The target was a BadM/Rrf2 family transcriptional regulator from Deferribacterales.

Target sequence: MKVTRASDYAIRALIHMAHKPLGTTFMRSELAAECEIPDSFLGKILQNLAKSEILSSERGKKGGFKVAKNPAEITVYDIISAIEGDIALNKCIFDEDFCSLVHSCTAHNMWSDIQDNLVEMLKSYSLAKLTEKY

Starting minibinder: DDFDELFERFDDFFEENAEDFSEGFIDEFRRAAREAREFLEERGRDDVDDLIYMIYYMFRDDNELLREFFQ

Folding the sequences together gives this model.
């Protein structure tokens, strides 16, 4: 598993936003400049975060993005899932057709156990916790 | 260089599949891809796989034919 550039930038942008009062609206270009992220790439990241209800978006001259809920209720797992989709260490975990022995495979059971622990660790970190060190 | 070759492959792809894409979409694609390229170049980066990843991420949900191109 590899934390992608999109997930890294999403976390960077959300930490920046969470340092301001809840309800603060941010323009995409403003976030892109301050966080050093390509503008169009950030646009896609913000759209995915809005689709997952981590952000809310508004259109128009005063439109932009804002954190949609309490940062304490947003986990790193939620952020990565919004950006990457399902988290998997290998194809065997999420594609039973990939390996016909998946239900009896000892290696599959090991990867499933590791996967579950990874997910639990990611859920233990909230956006609020990440922002405390700012 | 590798970035120039990638953009030539994009041009060839859109030329070969002109009926599947609006002119507006192709313009948006080229603008976003160029922006990502310039972002990397300004920071001394020349990793074509990084550029491919960013472009793929931006457009992977918009068109099935594009998704296949990036495979």
């Amino acid at each position: 598993m590899k934390v992608t550039r999109a997930s890294d930038y999403a976390i960077r942008a959300l930490i920046h936003m969470a340092h301001k009062p809840l309800g603060t609206t941010f323009m995409r270009s403003e976030l892109a400049a301050e966080c050093e992220i390509p503008d169009s790439f950030l646009g896609k990241i913000l759209q995915n975060l809005a689709k997952s209800e981590i952000l809310s978006s508004e259109r128009g001259k005063k439109g932009g993005f804002k954190v949609a809920k309490n940062p304490a209720e947003i986990t790193v797992y939620d952020i990565i899932s919004a950006i990457e989709g399902d988290i998997a260490l290998n194809k065997c975990i999420f594609d039973e057709d990939f390996c016909s022995l998946v239900h009896s495979c000892t290696a599959h059971n090991m990867w499933s156990d590791i996967q579950d622990n990874l997910v639990e660790m990611l859920k233990s970190y909230s956006l609020a916790k990440l922002t405390e060190k700012y | 260089d590798d970035f120039d070759e990638l953009f030539e492959r994009f041009d060839d792809f859109f030329e070969e599949n002109a009926e599947d894409f609006s002119e507006g979409f192709i313009d948006e694609f080229r603008r976003a891809a160029r922006e990502a390229r310039e972002f990397l170049e300004e920071r001394g980066r020349d990793d074509v796989d990084d550029l491919i990843y960013m472009i793929y991420y931006m457009f992977r949900d918009d068109n099935e034919l594009l998704r296949e191109f990036f495979q």

All structures and binding changes here were predicted by a computational model, not measured.

The first trial was F39D+M58V. The binder's F39, on helix 2, lay against target loop residues E36, I37 and P38, while its M58, on helix 3, touched the target's S40 and F41. The pair had essentially no effect on predicted binding, so the starting design remained the incumbent. Valine kept methionine's partners. Aspartate kept only P38 but hydrogen-bonded to target Y9, as did binder R43, which gave up its salt bridge to target E36. Gains and losses may have cancelled.

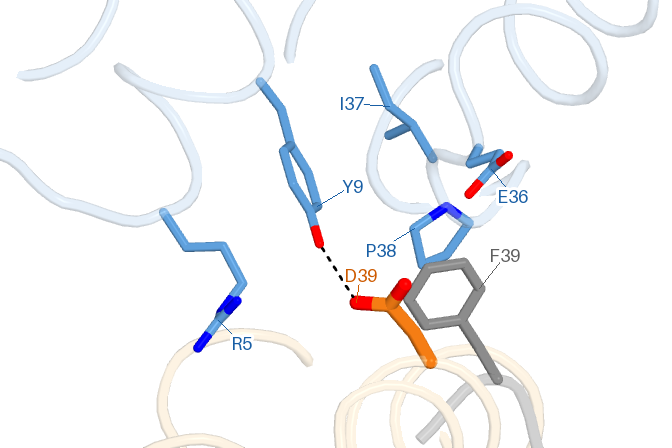
F39D with target R5, Y9 and E36 to P38, showing the old side chain in gray, the new in orange and target residues in blue. These views use one predicted model apiece and draw its polar contacts as dashes; the text counts only contacts that most of the models share.

Next came Y57F, on helix 3. The tyrosine sat among target A6, F41, K44, I45 and I83 and hydrogen-bonded to N48. Predicted binding was far stronger than the incumbent's, and the change was kept. Phenylalanine held the same packing without the hydrogen bond, suggesting that burying a hydroxyl in this largely nonpolar pocket cost more than the bond repaid.

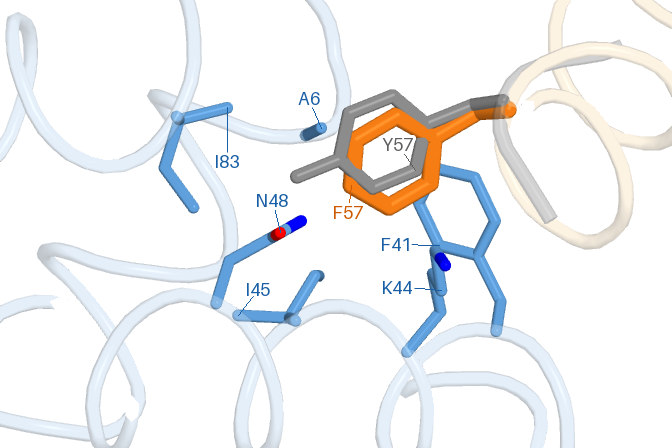
Y57F among target A6, F41, K44, I45, N48 and I83.

I52R changed a helix 3 residue with no lasting contact with the target. The computed effect on affinity was beneficial, and the variant became the incumbent. Arginine found no stable partner on the target either, so the contacts do not explain the gain.

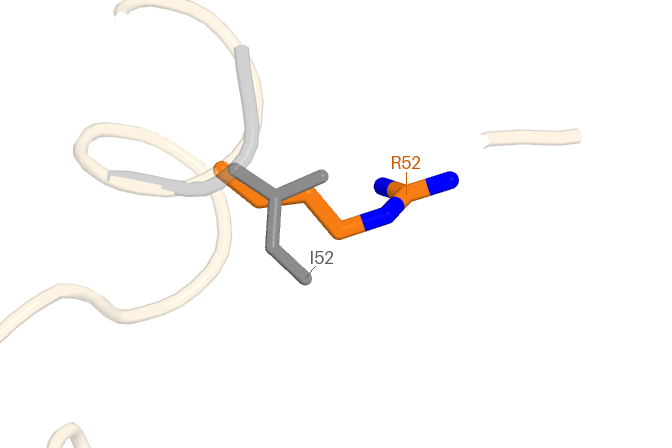
I52R, with no target residue near enough to draw.

R31Y+M58W replaced an arginine that grazed target S40 and the methionine resting on S40 and F41. Modelled binding showed a large loss relative to the incumbent. Tyrosine still only grazed S40. Tryptophan traded target F41 for K44, whose salt bridge moved from binder D61 to D62. The bulky ring may have fitted poorly, though neither change was tested alone.

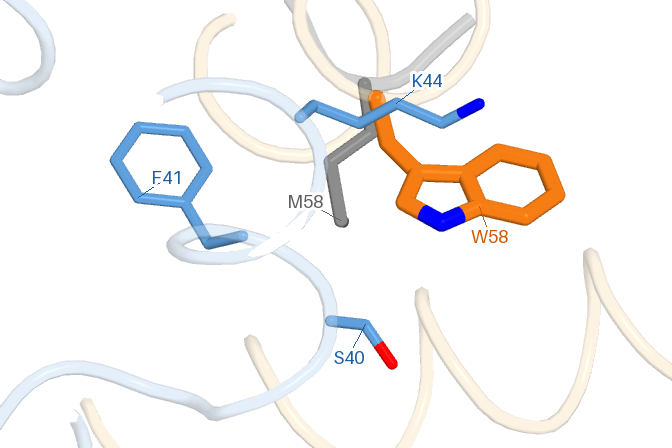
M58W beside target S40, F41 and K44.

A32I enlarged a helix 2 alanine that just reached target S40. It rendered the binder much less potent in the prediction. Isoleucine gained no real contact, and binder E35 lost its packing against target P38 and D39, perhaps because the extra bulk nudged the helix away.

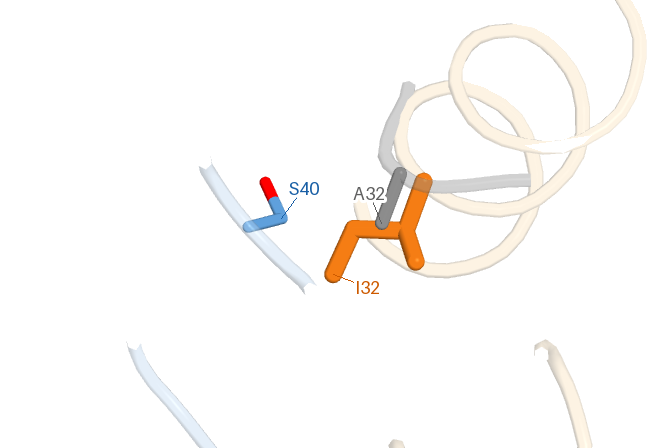
A32I next to target S40.

M58Y put an aromatic ring where methionine met target S40 and F41. It sharply weakened predicted binding. The variant could not be placed reliably on the target, but together with the tryptophan trial it hinted that large rings do not fit here.

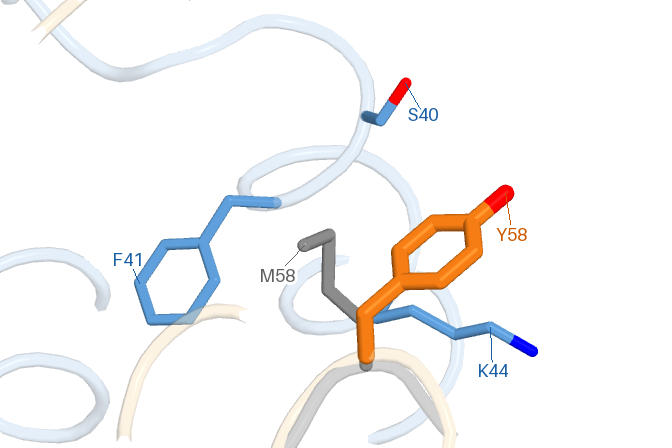
M58Y with target S40, F41 and K44.

In E35R+Y53S, the outgoing glutamate hydrogen-bonded to the backbone of target D39 and S40 and to the S40 side chain. The tyrosine hydrogen-bonded to target T4 and lay across T4, R5, A6 and F41. Computed binding strength fell far below the incumbent's. Arginine merely brushed P38, and serine T4. Two anchors seem to have gone at once, so their shares of the loss are unknown.

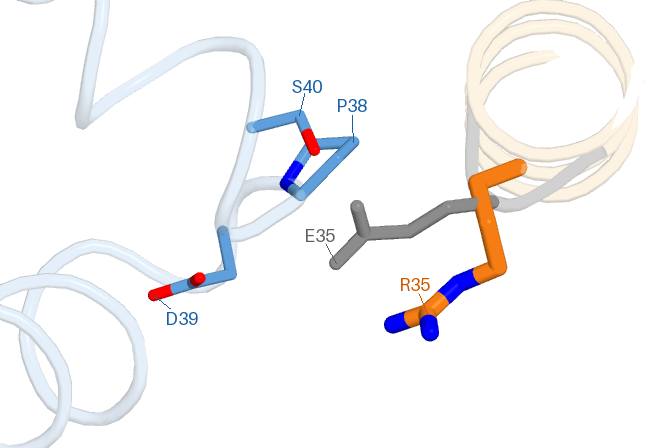
E35R near target P38, D39 and S40.

F39S+D50W replaced the ring on the target's E36 to P38 loop and a helix 3 aspartate paired with target R5. The expected effect on affinity was severely detrimental. No trustworthy arrangement of the complex emerged, leaving lost packing and a lost salt bridge as plausible but unconfirmed causes.

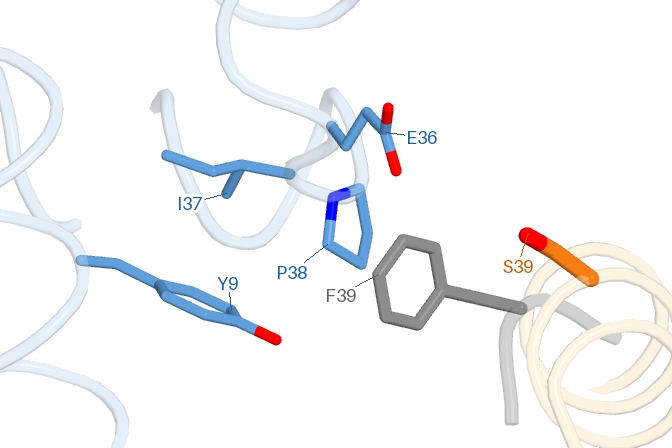
F39S, laid onto the earlier design's pose, with target Y9, E36, I37 and P38.

F39I set a branched, nonpolar side chain in place of that same ring on the target loop. The predicted result was a heavy loss against the incumbent. The binding geometry was again uncertain, but hydrophobicity alone appeared insufficient at this position.

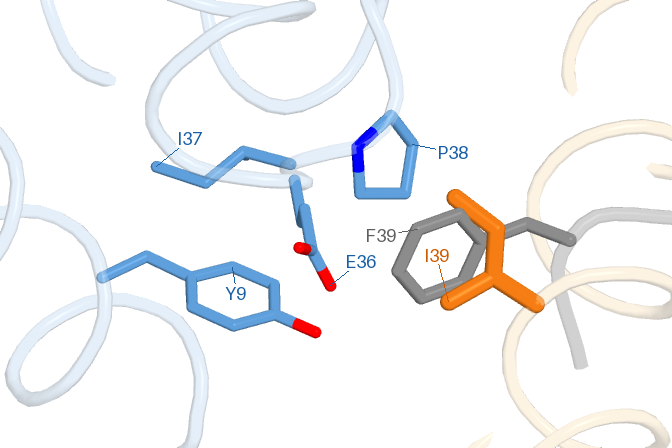
F39I with target Y9, E36, I37 and P38.

F39Y+R45E added a hydroxyl to the ring facing target E36, I37 and P38, and reversed the charge of a binder loop arginine lying close to target R5. The pair made the binder more potent in the model, and both changes were carried forward. Tyrosine packed against target Y9, I37 and P38 and hydrogen-bonded to Y9 and the E36 backbone. Glutamate turned a likely repulsion from R5 into a salt bridge. Either change, or both, could account for the gain.

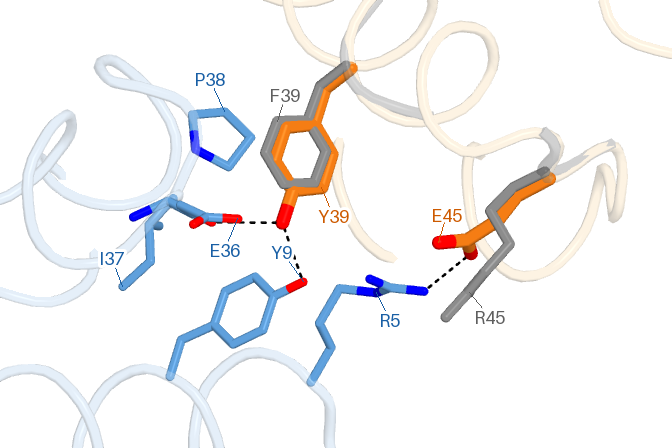
F39Y+R45E with target R5, Y9, E36, I37 and P38.

F57I altered the residue seated among target A6, F41, K44, I45 and I83. It greatly weakened modelled binding. Isoleucine reached only A6 and F41, while binder Y53 shifted its hydrogen bond from target T4 to E84. The smaller side chain probably left the pocket underfilled.

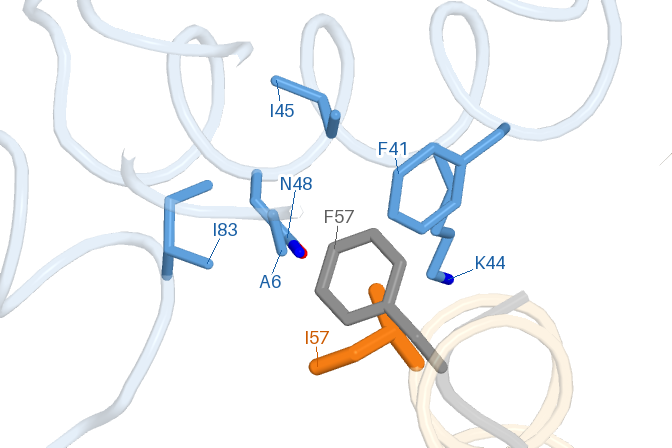
F57I among target A6, F41, K44, I45, N48 and I83.

R43N+F57V changed the same pocket residue along with the helix 2 arginine that paired with target E36. Binding was predicted to be far weaker than the incumbent's. There was no dependable structure to inspect, but valine would presumably fill the pocket even less than isoleucine, and asparagine cannot form a salt bridge.

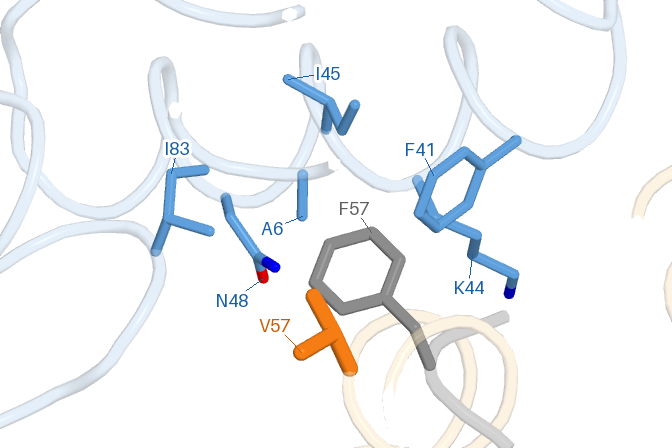
F57V with target A6, F41, K44, I45, N48 and I83.

E35H replaced the glutamate hydrogen-bonded to target D39 and S40. The computed effect on affinity was strongly detrimental. Histidine touched target P38 but made none of those bonds. D39 and S40 begin a target helix, where exposed backbone NH groups welcome a carboxylate, and that attraction probably outweighed glutamate's repulsion from D39.

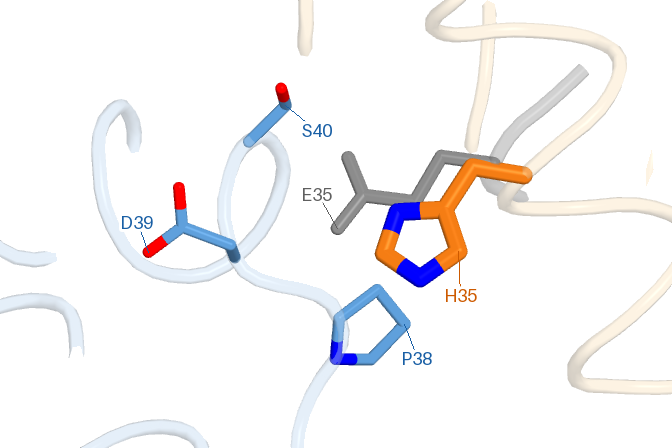
E35H beside target P38, D39 and S40.

Y39Q+E45W exchanged the tyrosine spanning target Y9 and the E36 to P38 loop, plus the glutamate paired with target R5. In predicted binding, the variant lost a great deal of ground to the incumbent. Glutamine retained only P38, and tryptophan hardly met R5. Binder R43 made extra contact with target E36, apparently too little to replace the lost packing and polar bonds.

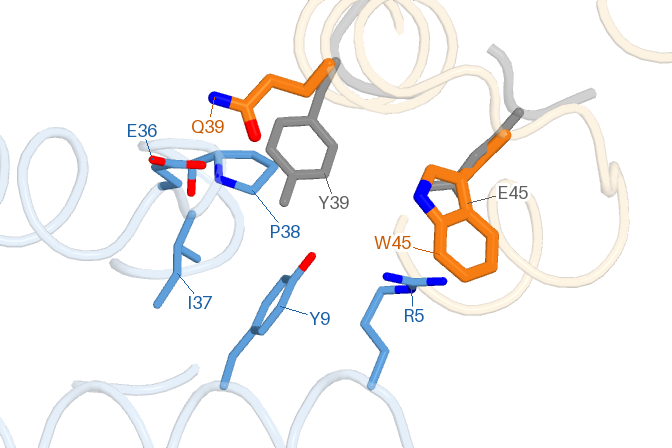
Y39Q+E45W with target R5, Y9, E36, I37 and P38.

F57Y returned a hydroxyl to the ring enclosed by target A6, F41, K44, I45 and I83. It left the binder less potent in the prediction. Tyrosine kept the packing and regained its bond to target N48, but binder R60 lost hydrogen bonds to N48 and the I83 backbone. Besides being costly to bury, the hydroxyl may have competed with R60.

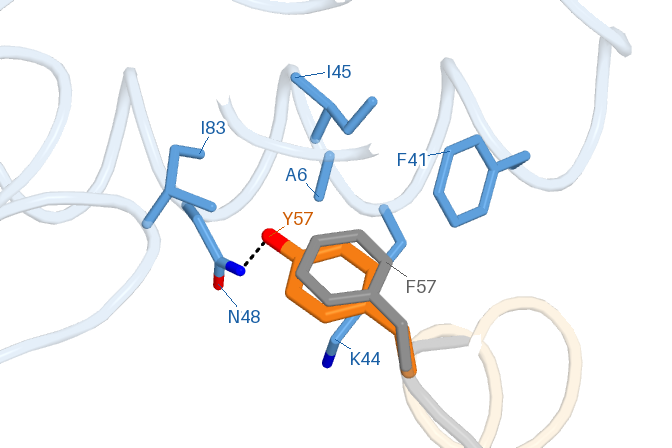
F57Y among target A6, F41, K44, I45, N48 and I83.

D50E+R60V lengthened the acid paired with target R5 and removed the helix 3 arginine bonded to target N48 and I83. Computed binding was about unchanged, and the incumbent stayed. Glutamate preserved the salt bridge and added packing against R5, whereas valine had no consistent partner. Either R60's bonds were worth little or the longer acid made up for them.

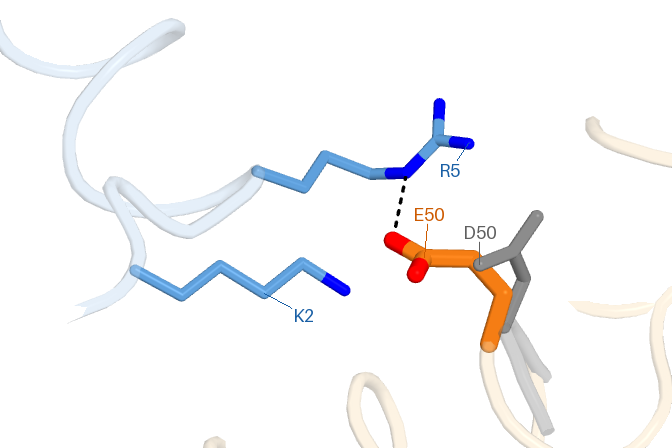
D50E near target K2 and R5.

E45R+F57Y restored two starting residues, replacing the loop's salt bridge partner for target R5 and the phenylalanine in the pocket around target F41. Modelled binding strength was far lower than the incumbent's. Arginine had no lasting hold on the target, and tyrosine again bonded to target N48 while binder R60 let go of it. Since F57Y alone had cost less, the charge reversal probably added to the damage.

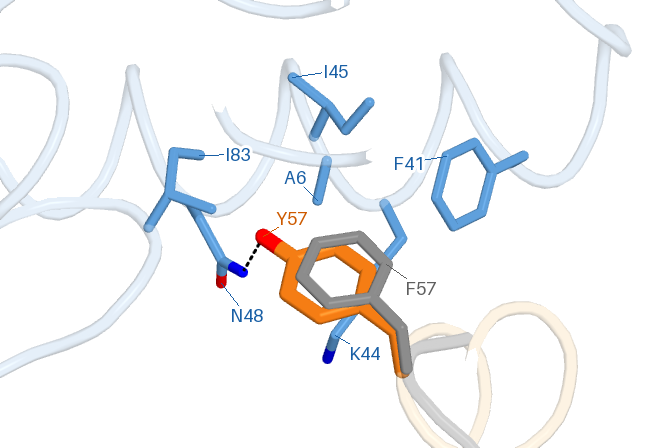
F57Y with target A6, F41, K44, I45, N48 and I83.

E35D shortened the glutamate that touched target P38 and hydrogen-bonded to D39 and S40. The expected effect on affinity was detrimental. Aspartate carried the same charge but made no persistent contact, suggesting that it was too short to reach the start of the target helix.

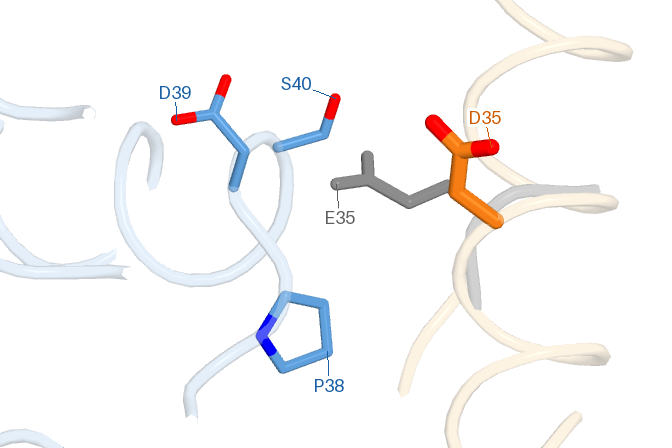
E35D beside target P38, D39 and S40.

The best design overall carried F39Y+R45E+I52R+Y57F. Its interface was modelled with confidence, and its predicted binding was far better than the starting design's.

Final sequence: DDFDELFERFDDFFEENAEDFSEGFIDEFRRAAREAREYLEERGEDDVDDLRYMIYFMFRDDNELLREFFQ

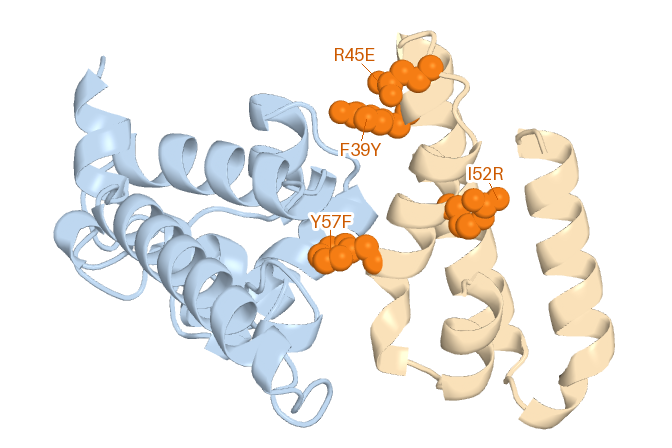
The final complex, with the target in pale blue, the binder in pale orange and side chains that differ from the start as orange spheres.

Against this target, the predictions favored aromatic packing surrounded by well-placed polar groups. Binder position 57 did best with phenylalanine, which filled the pocket formed by target A6, F41, K44, I45 and I83 without burying a hydroxyl. Position 35 called for glutamate, with the reach to bond to target D39 and S40. Tyrosine at 39, against target Y9 and the E36 to P38 loop, was favored together with glutamate at 45, facing target R5. The binder's Y53, M54 and M58 completed the packing around target F41, while its R43, D50 and D61 paired with target E36, R5 and K44, respectively. Arginine at 52 helped for no visible reason.

The predictions argued against smaller branched side chains or tyrosine at binder position 57, a shorter or non-acidic residue at 35, isoleucine at 32 or 39, large rings at 58 and, probably, a positive charge at 45 beside the target's R5.